The target was UDP-4-amino-4,6-dideoxy-N-acetyl-beta-L-altrosamine N-acetyltransferase from Pseudomonadaceae.

Target sequence: MRGLGFSRKDFSLRPLTEGDSAAILRWRNEESIRSCMYNNRVIAWEEHQEWLHYELQNPDARHLIFLYRGKPAGYVAVSLIERRHQRCCWAFNLSDERDGLPKGIGAVMEYLALEYIFDELGIRKLCCEVLSFNERVTKLHKRFGFSEEGLLRQHVQRDDGLFDVVVLALFADHWHACRDQIAEGLFGGG

Starting minibinder sequence: MDELERLFRKLLRTRDDEEFFELFKQAKKEIKRLMKSASEEERKRLRRIFKVMQFQLSRWYFGFAQ

Computed backbone of the complex, before any changes:
Amino acid sequence: MRGLGFSRKDFSLRPLTEGDSAAILRWRNEESIRSCMYNNRVIAWEEHQEWLHYELQNPDARHLIFLYRGKPAGYVAVSLIERRHQRCCWAFNLSDERDGLPKGIGAVMEYLALEYIFDELGIRKLCCEVLSFNERVTKLHKRFGFSEEGLLRQHVQRDDGLFDVVVLALFADHWHACRDQIAEGLFGGG
Amino acid sequence: MDELERLFRKLLRTRDDEEFFELFKQAKKEIKRLMKSASEEERKRLRRIFKVMQFQLSRWYFGFAQ
């Protein structure tokens, strides 16, 4: 498959600020995003503000805005940073206004997030948990070199049932071995 | 202080999202009231309780699955 032809300079990550609060909540409450969360309830503004205030001061987390040509296009959360173990978790989602975004942009967001996690934060092992029905996200992670470490049966209880969770991990040495090939696929000529 | 401890224990045990945040708001209001006459030691304790509450909110409501 030929590269997607994205220009790296069109994309960046920056720290989340208070000014991003309304957009983050709007994205979180979009049905397609919300349905893939452990808690699929619509989140009220007041609840969101209490969460954000805590998280902006949390030394064990990083919250980043993914930008496409200077405009917010997605959100990346790095959580449970444990420096002793060089380990963390992550999650992310795209903006609710996908009509103005090119196909495949989620993979660019993942690439930049992995670059930040492994190369800037110096993480050794990145973990994530994905609801088992979300096969698209699991496939995306595996294309970046994540491997399954387990299945947590009936792990999440929501109003609409009990859900299994796939546990995935990516190691720094695998990322460093594969990142150039991944970048060629994203940013190589089209 | 007895009222805050009661609210905090209920908050840690509830399984209901709406009840959780109602208890959160009540406990926050009680902390604010206690802060008005709190000693330095009491203020440190109240801040610690509030951080635990905020951590619970973060873990419960915004834990990510992707």

Every structure and binding outcome here was computed, with nothing measured experimentally.

The first design, R59Y/F62H, was predicted to impair binding relative to the starting sequence. The binder's Arg59 had only grazed the target's Leu80, whereas Tyr59 rested against target Tyr38. His62 met target Trp51, as Phe62 had. A smaller, more polar ring may have been a poorer partner for tryptophan, but the two mutations were not separated. The starting sequence remained the working design.

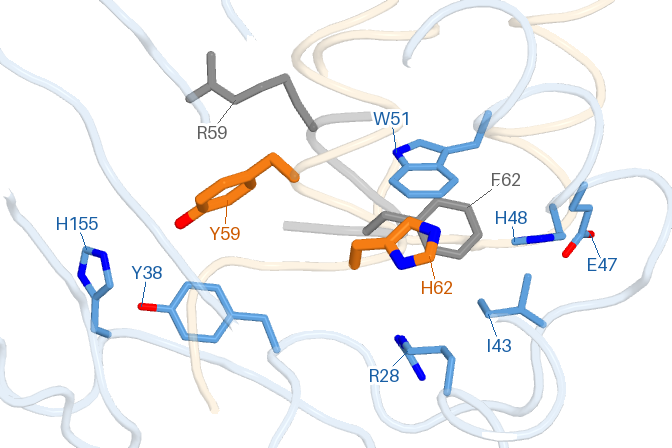
F62H and R59Y with target residues including Tyr38, His48 and Trp51, showing old side chains in gray, new ones in orange and target residues in blue. Dashes in these pictures mark polar contacts in a single prediction; some don't hold up in repeat predictions, and the text doesn't count them.

With F21K/F64V, predicted affinity decreased sharply. Phe21, in the binder's second helix, had lain against target Glu46, Glu47 and Glu50, while Phe64, in its tail, had touched target Met37 and Ala91. The mutant could not be placed reliably on the target. Lysine might seem a natural partner for glutamates, but their side chains also have methylene groups on which a ring can rest.

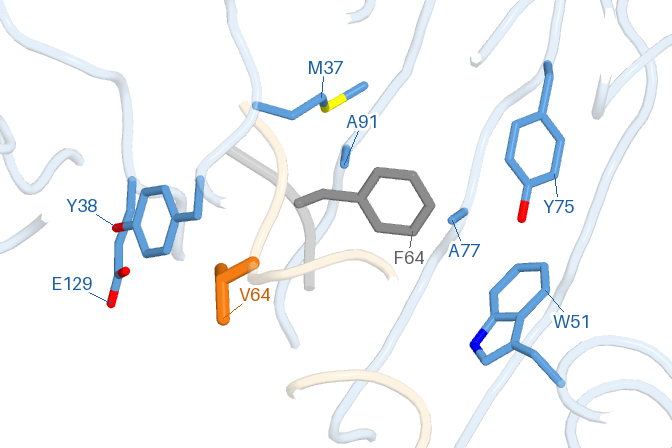
F64V with target residues including Met37, Tyr38 and Ala91.

F21L/F64I decreased predicted affinity. The binder's Leu21 reached only Glu47 among the target's glutamates, Ile64 merely brushed target Met37, Ala77 and Ala91, and the binder shifted position. Both replacements were hydrophobic, which suggested that size or shape also mattered at one or both sites.

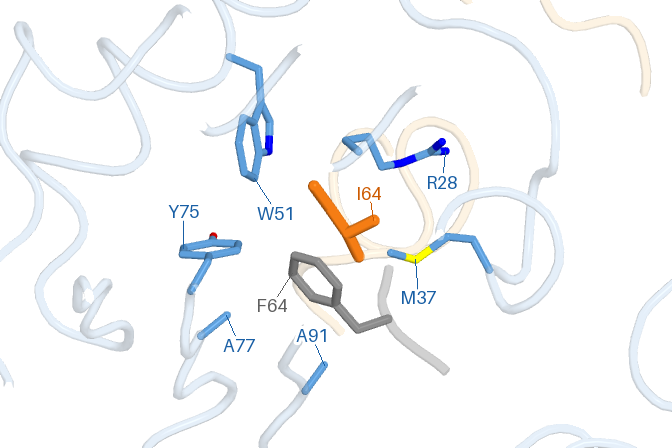
F64I with target residues including Met37, Ala77 and Ala91.

The next design, K25L/R59W/F62M/F64L, was predicted to impair binding. Binder Leu25 still touched target Glu46 but could not form lysine's salt bridge, and Trp59 found no stable partner. Met62 lost the packing against target Trp51, while Leu64 made only glancing contacts. Any of these losses could have contributed.

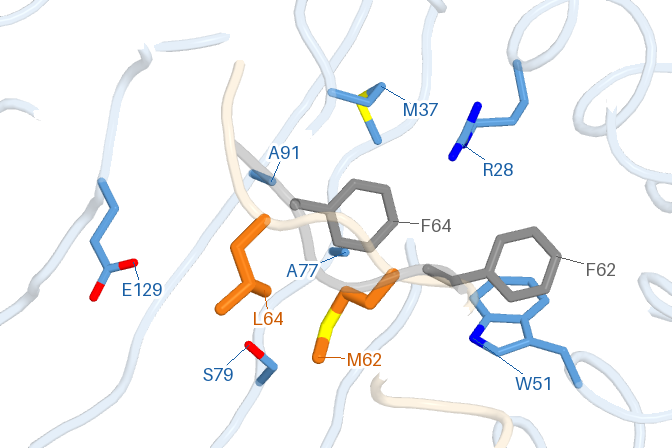
F64L and F62M with target residues including Met37, Trp51 and Ala91.

F50Y/W60T left predicted affinity essentially unchanged. On the binder, Tyr50 turned a faint contact with target Glu50 into a hydrogen bond, and Thr60 skimmed target Asn39 just as Trp60 had. The large ring at position 60 therefore seemed to contribute little, although opposing effects could have cancelled. Neither mutation was kept.

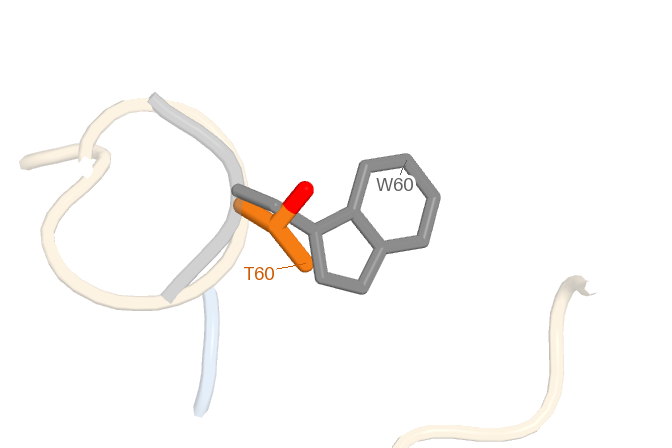
W60T, with no target residue near enough to be drawn.

F21R/K28R/L57F/G63Y was predicted to impair binding severely. Previously, the binder's Phe21 had covered the target's glutamates, Lys28 had paired with target Glu50, Leu57 had touched target Glu50 and Trp51, and Gly63 had hardly reached target Tyr38. No trustworthy arrangement emerged for the mutant, so its contacts could not show which change was responsible.

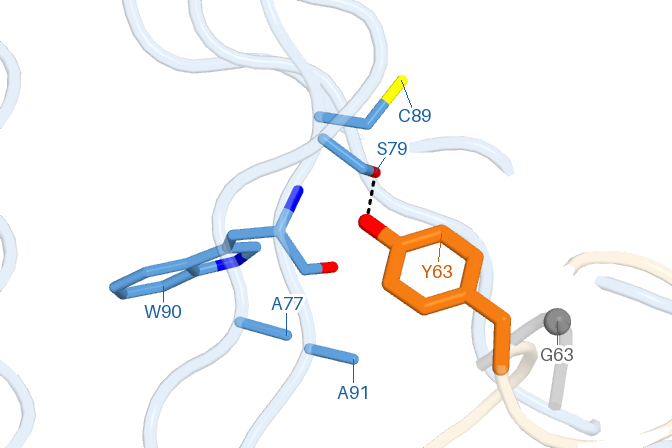
G63Y with target Ala77, Ser79, Cys89, Trp90 and Ala91.

For D17W/F21Y, predicted affinity decreased. Binder Trp17 leaned on target Asn39, giving up the salt bridge from Asp17 to target Arg41. Tyr21 retained only target Glu47 among its former partners. The binder shifted and its Glu18 paired with Arg41 instead, apparently without making up the loss.

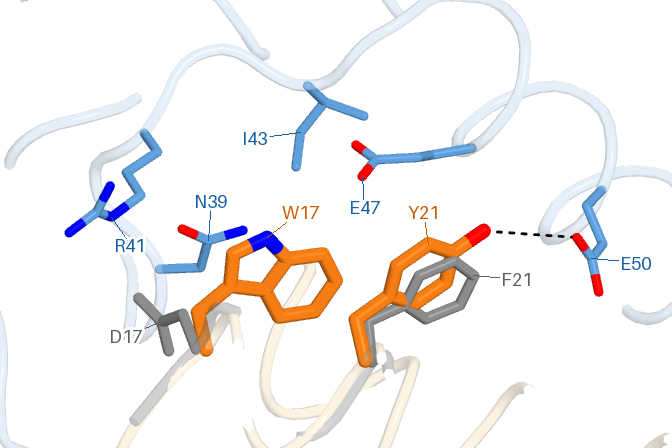
F21Y and D17W, with the old binder laid onto the new pose, among target residues including Asn39, Arg41 and Glu47.

Q54N/Y61K made little difference to predicted affinity and was not carried forward. Binder Asn54 preserved the contact with target Tyr54. Lys61 kept the backbone hydrogen bond to target Arg28 and the packing against Ile43, while exchanging target Glu47 for His48 and Trp51. Position 61 seemed not to require a ring, perhaps because lysine's long carbon chain could fill in.

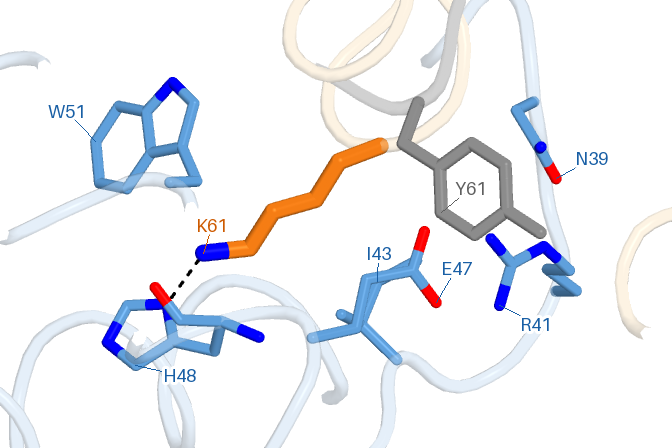
Y61K with target residues including Ile43, Glu47, His48 and Trp51.

R59F/Q66M decreased predicted affinity and was not kept. Binder Phe59 found no lasting contact. Gln66 had touched target Ala91 and Phe92 and hydrogen-bonded to the Phe92 backbone, whereas Met66 lay against target Cys36 and Met37. Losing that polar anchor may have been costly.

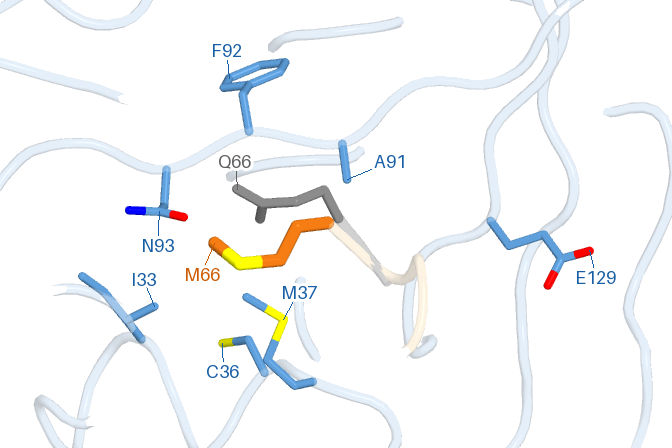
Q66M with target residues including Cys36, Met37, Ala91 and Phe92.

K25L/Y61L was predicted to improve binding and became the working design. Binder Leu61 lost tyrosine's hydrogen bond to target Glu47, but kept the backbone bond to Arg28 and nestled against Ile43, Glu47 and now Trp51. Binder Leu25 gave up the salt bridge to target Glu46 and only grazed Glu50. A compact hydrophobic side chain between the target's Ile43 and Trp51 was a plausible source of the gain, though Y61L was never tested alone.

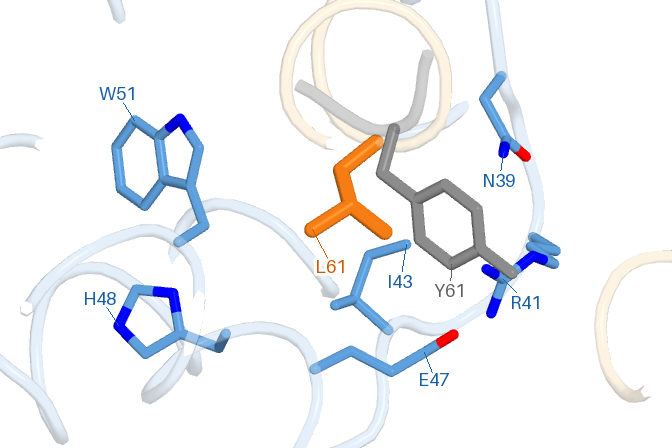
Y61L with target residues including Ile43, Glu47 and Trp51.

With F21S/Q54M/L61Y/F64V, predicted affinity decreased steeply. Binder Ser21 replaced broad packing across the target's glutamates with a hydrogen bond to Glu47, and the restored Tyr61 lacked the backbone bond to target Arg28. Met54 stayed against target Tyr54. Val64 gained contacts, including target Phe92, Val130 and Val137, so extra tail contacts were no guarantee of a better prediction.

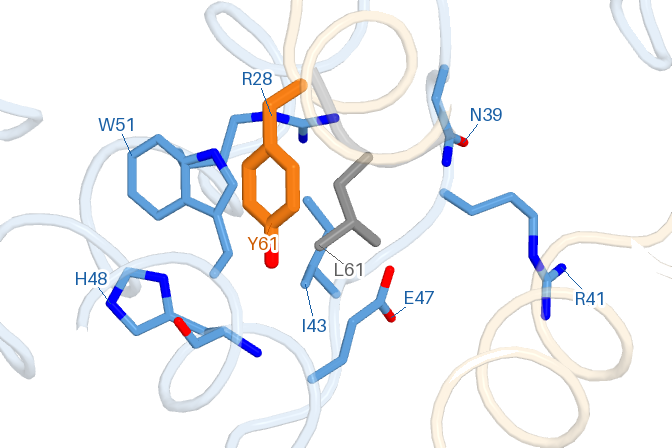
L61Y with target residues including Arg28, Ile43, His48 and Trp51.

E22S/L57F/W60R/F62Y increased predicted affinity, and all four mutations entered the working design. Binder Phe57 added target Glu47 to the Glu50 and Trp51 contacts of leucine. Tyr62 still touched target Arg28 and Trp51, but also reached Ile43 and hydrogen-bonded to His48. Binder position 22 had no stable contact before or after, and Arg60 lost a backbone bond to target Asn39, which Leu61 took over. The two aromatic changes seemed the likeliest contributors, though neither was isolated.

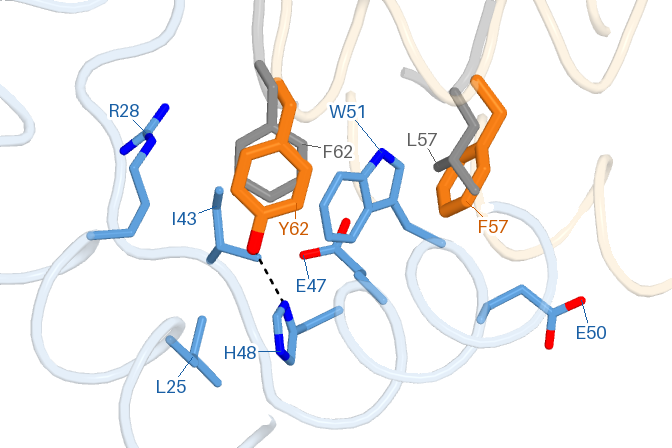
F62Y and L57F with target residues including Ile43, Glu47, His48 and Trp51.

E18K/Q54F was predicted to improve binding, and both mutations were kept. Where binder Gln54 had touched only target Tyr54, Phe54 spread across target Trp51, Tyr54 and Glu55. Binder position 18 engaged the target steadily in neither form, which pointed to the new ring beside the target's aromatic residues as the probable cause.

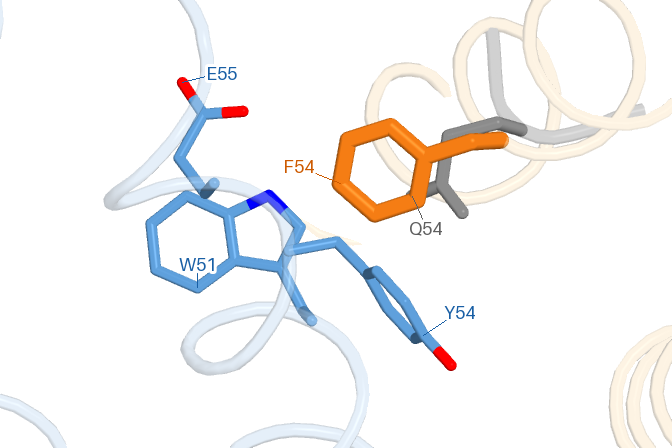
Q54F with target Trp51, Tyr54 and Glu55.

L25Q/K28E/F54N/F64L brought a large decrease in predicted affinity. Binder Glu28 hydrogen-bonded to target Tyr54, but placed a negative charge beside Glu50 where there had been a salt bridge. Gln25 lost contact with target Glu50, Asn54 kept only target Tyr54, and Leu64 touched its surroundings lightly where Phe64 had rested on target Leu80. Repulsion and reduced packing probably combined.

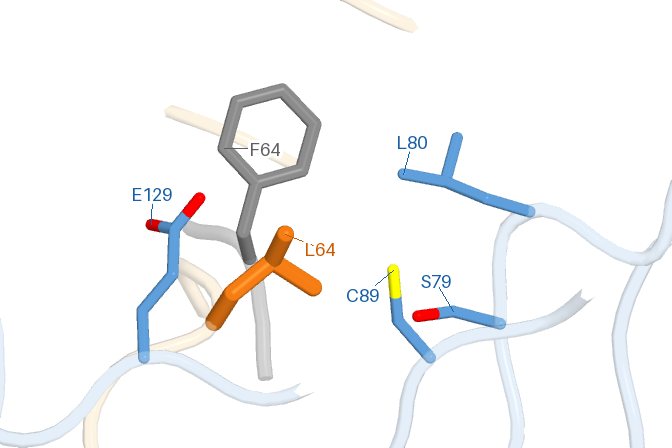
F64L with target Ser79, Leu80, Cys89 and Glu129.

F21N/F24N was predicted to impair binding greatly. The binder's Phe21 had spanned target Glu46, Glu47 and Glu50, with Phe24 also against Glu50. Asn21 and Asn24 hydrogen-bonded to Glu47 and Glu50 respectively, but such bonds compete with water and apparently could not replace the surface covered by the rings.

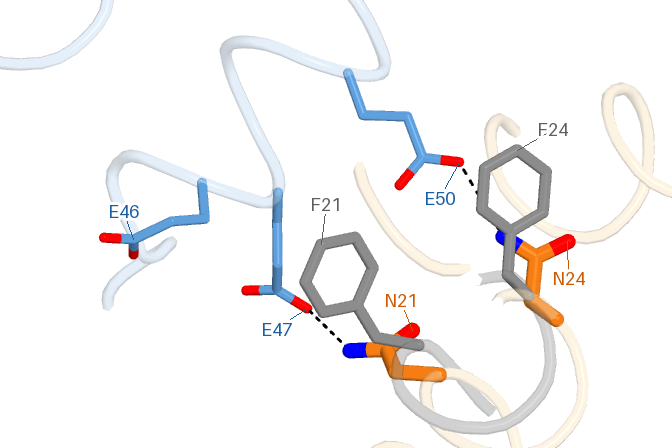
F21N and F24N with target Glu46, Glu47 and Glu50.

The best design overall carried E18K/E22S/K25L/Q54F/L57F/W60R/Y61L/F62Y. Its interface was confidently modelled, and its predicted affinity was far above that of the start.

Final sequence: MDELERLFRKLLRTRDDKEFFSLFLQAKKEIKRLMKSASEEERKRLRRIFKVMFFQFSRRLYGFAQ

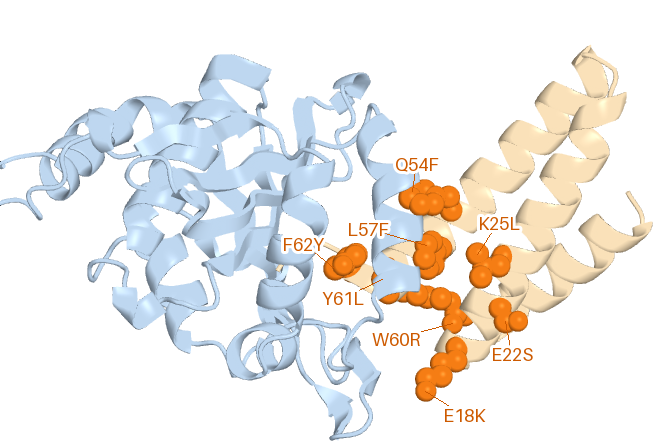
The whole final complex, with the target in pale blue, the binder in pale orange and side chains that differ from the start as orange spheres.

The predictions favored a binder that covered the target helix running through Glu46 to Glu55 with aromatic and other hydrophobic side chains. On the binder's third helix, this meant phenylalanines at 54 and 57, leucine at 61 and tyrosine at 62, all gathered around target Trp51, with the tyrosine also bonding to His48. On its second helix, it meant Phe21 and Phe24 against the glutamates, flanked by salt bridges from Asp17 to target Arg41 and from Lys28 to target Glu50. In the tail, the predictions favored retaining Phe64 and Gln66. They disfavored every design that replaced Phe21, as well as those that put an acid at binder position 28 or an aliphatic residue at 64, although each of these preferences came from mutations made in combination.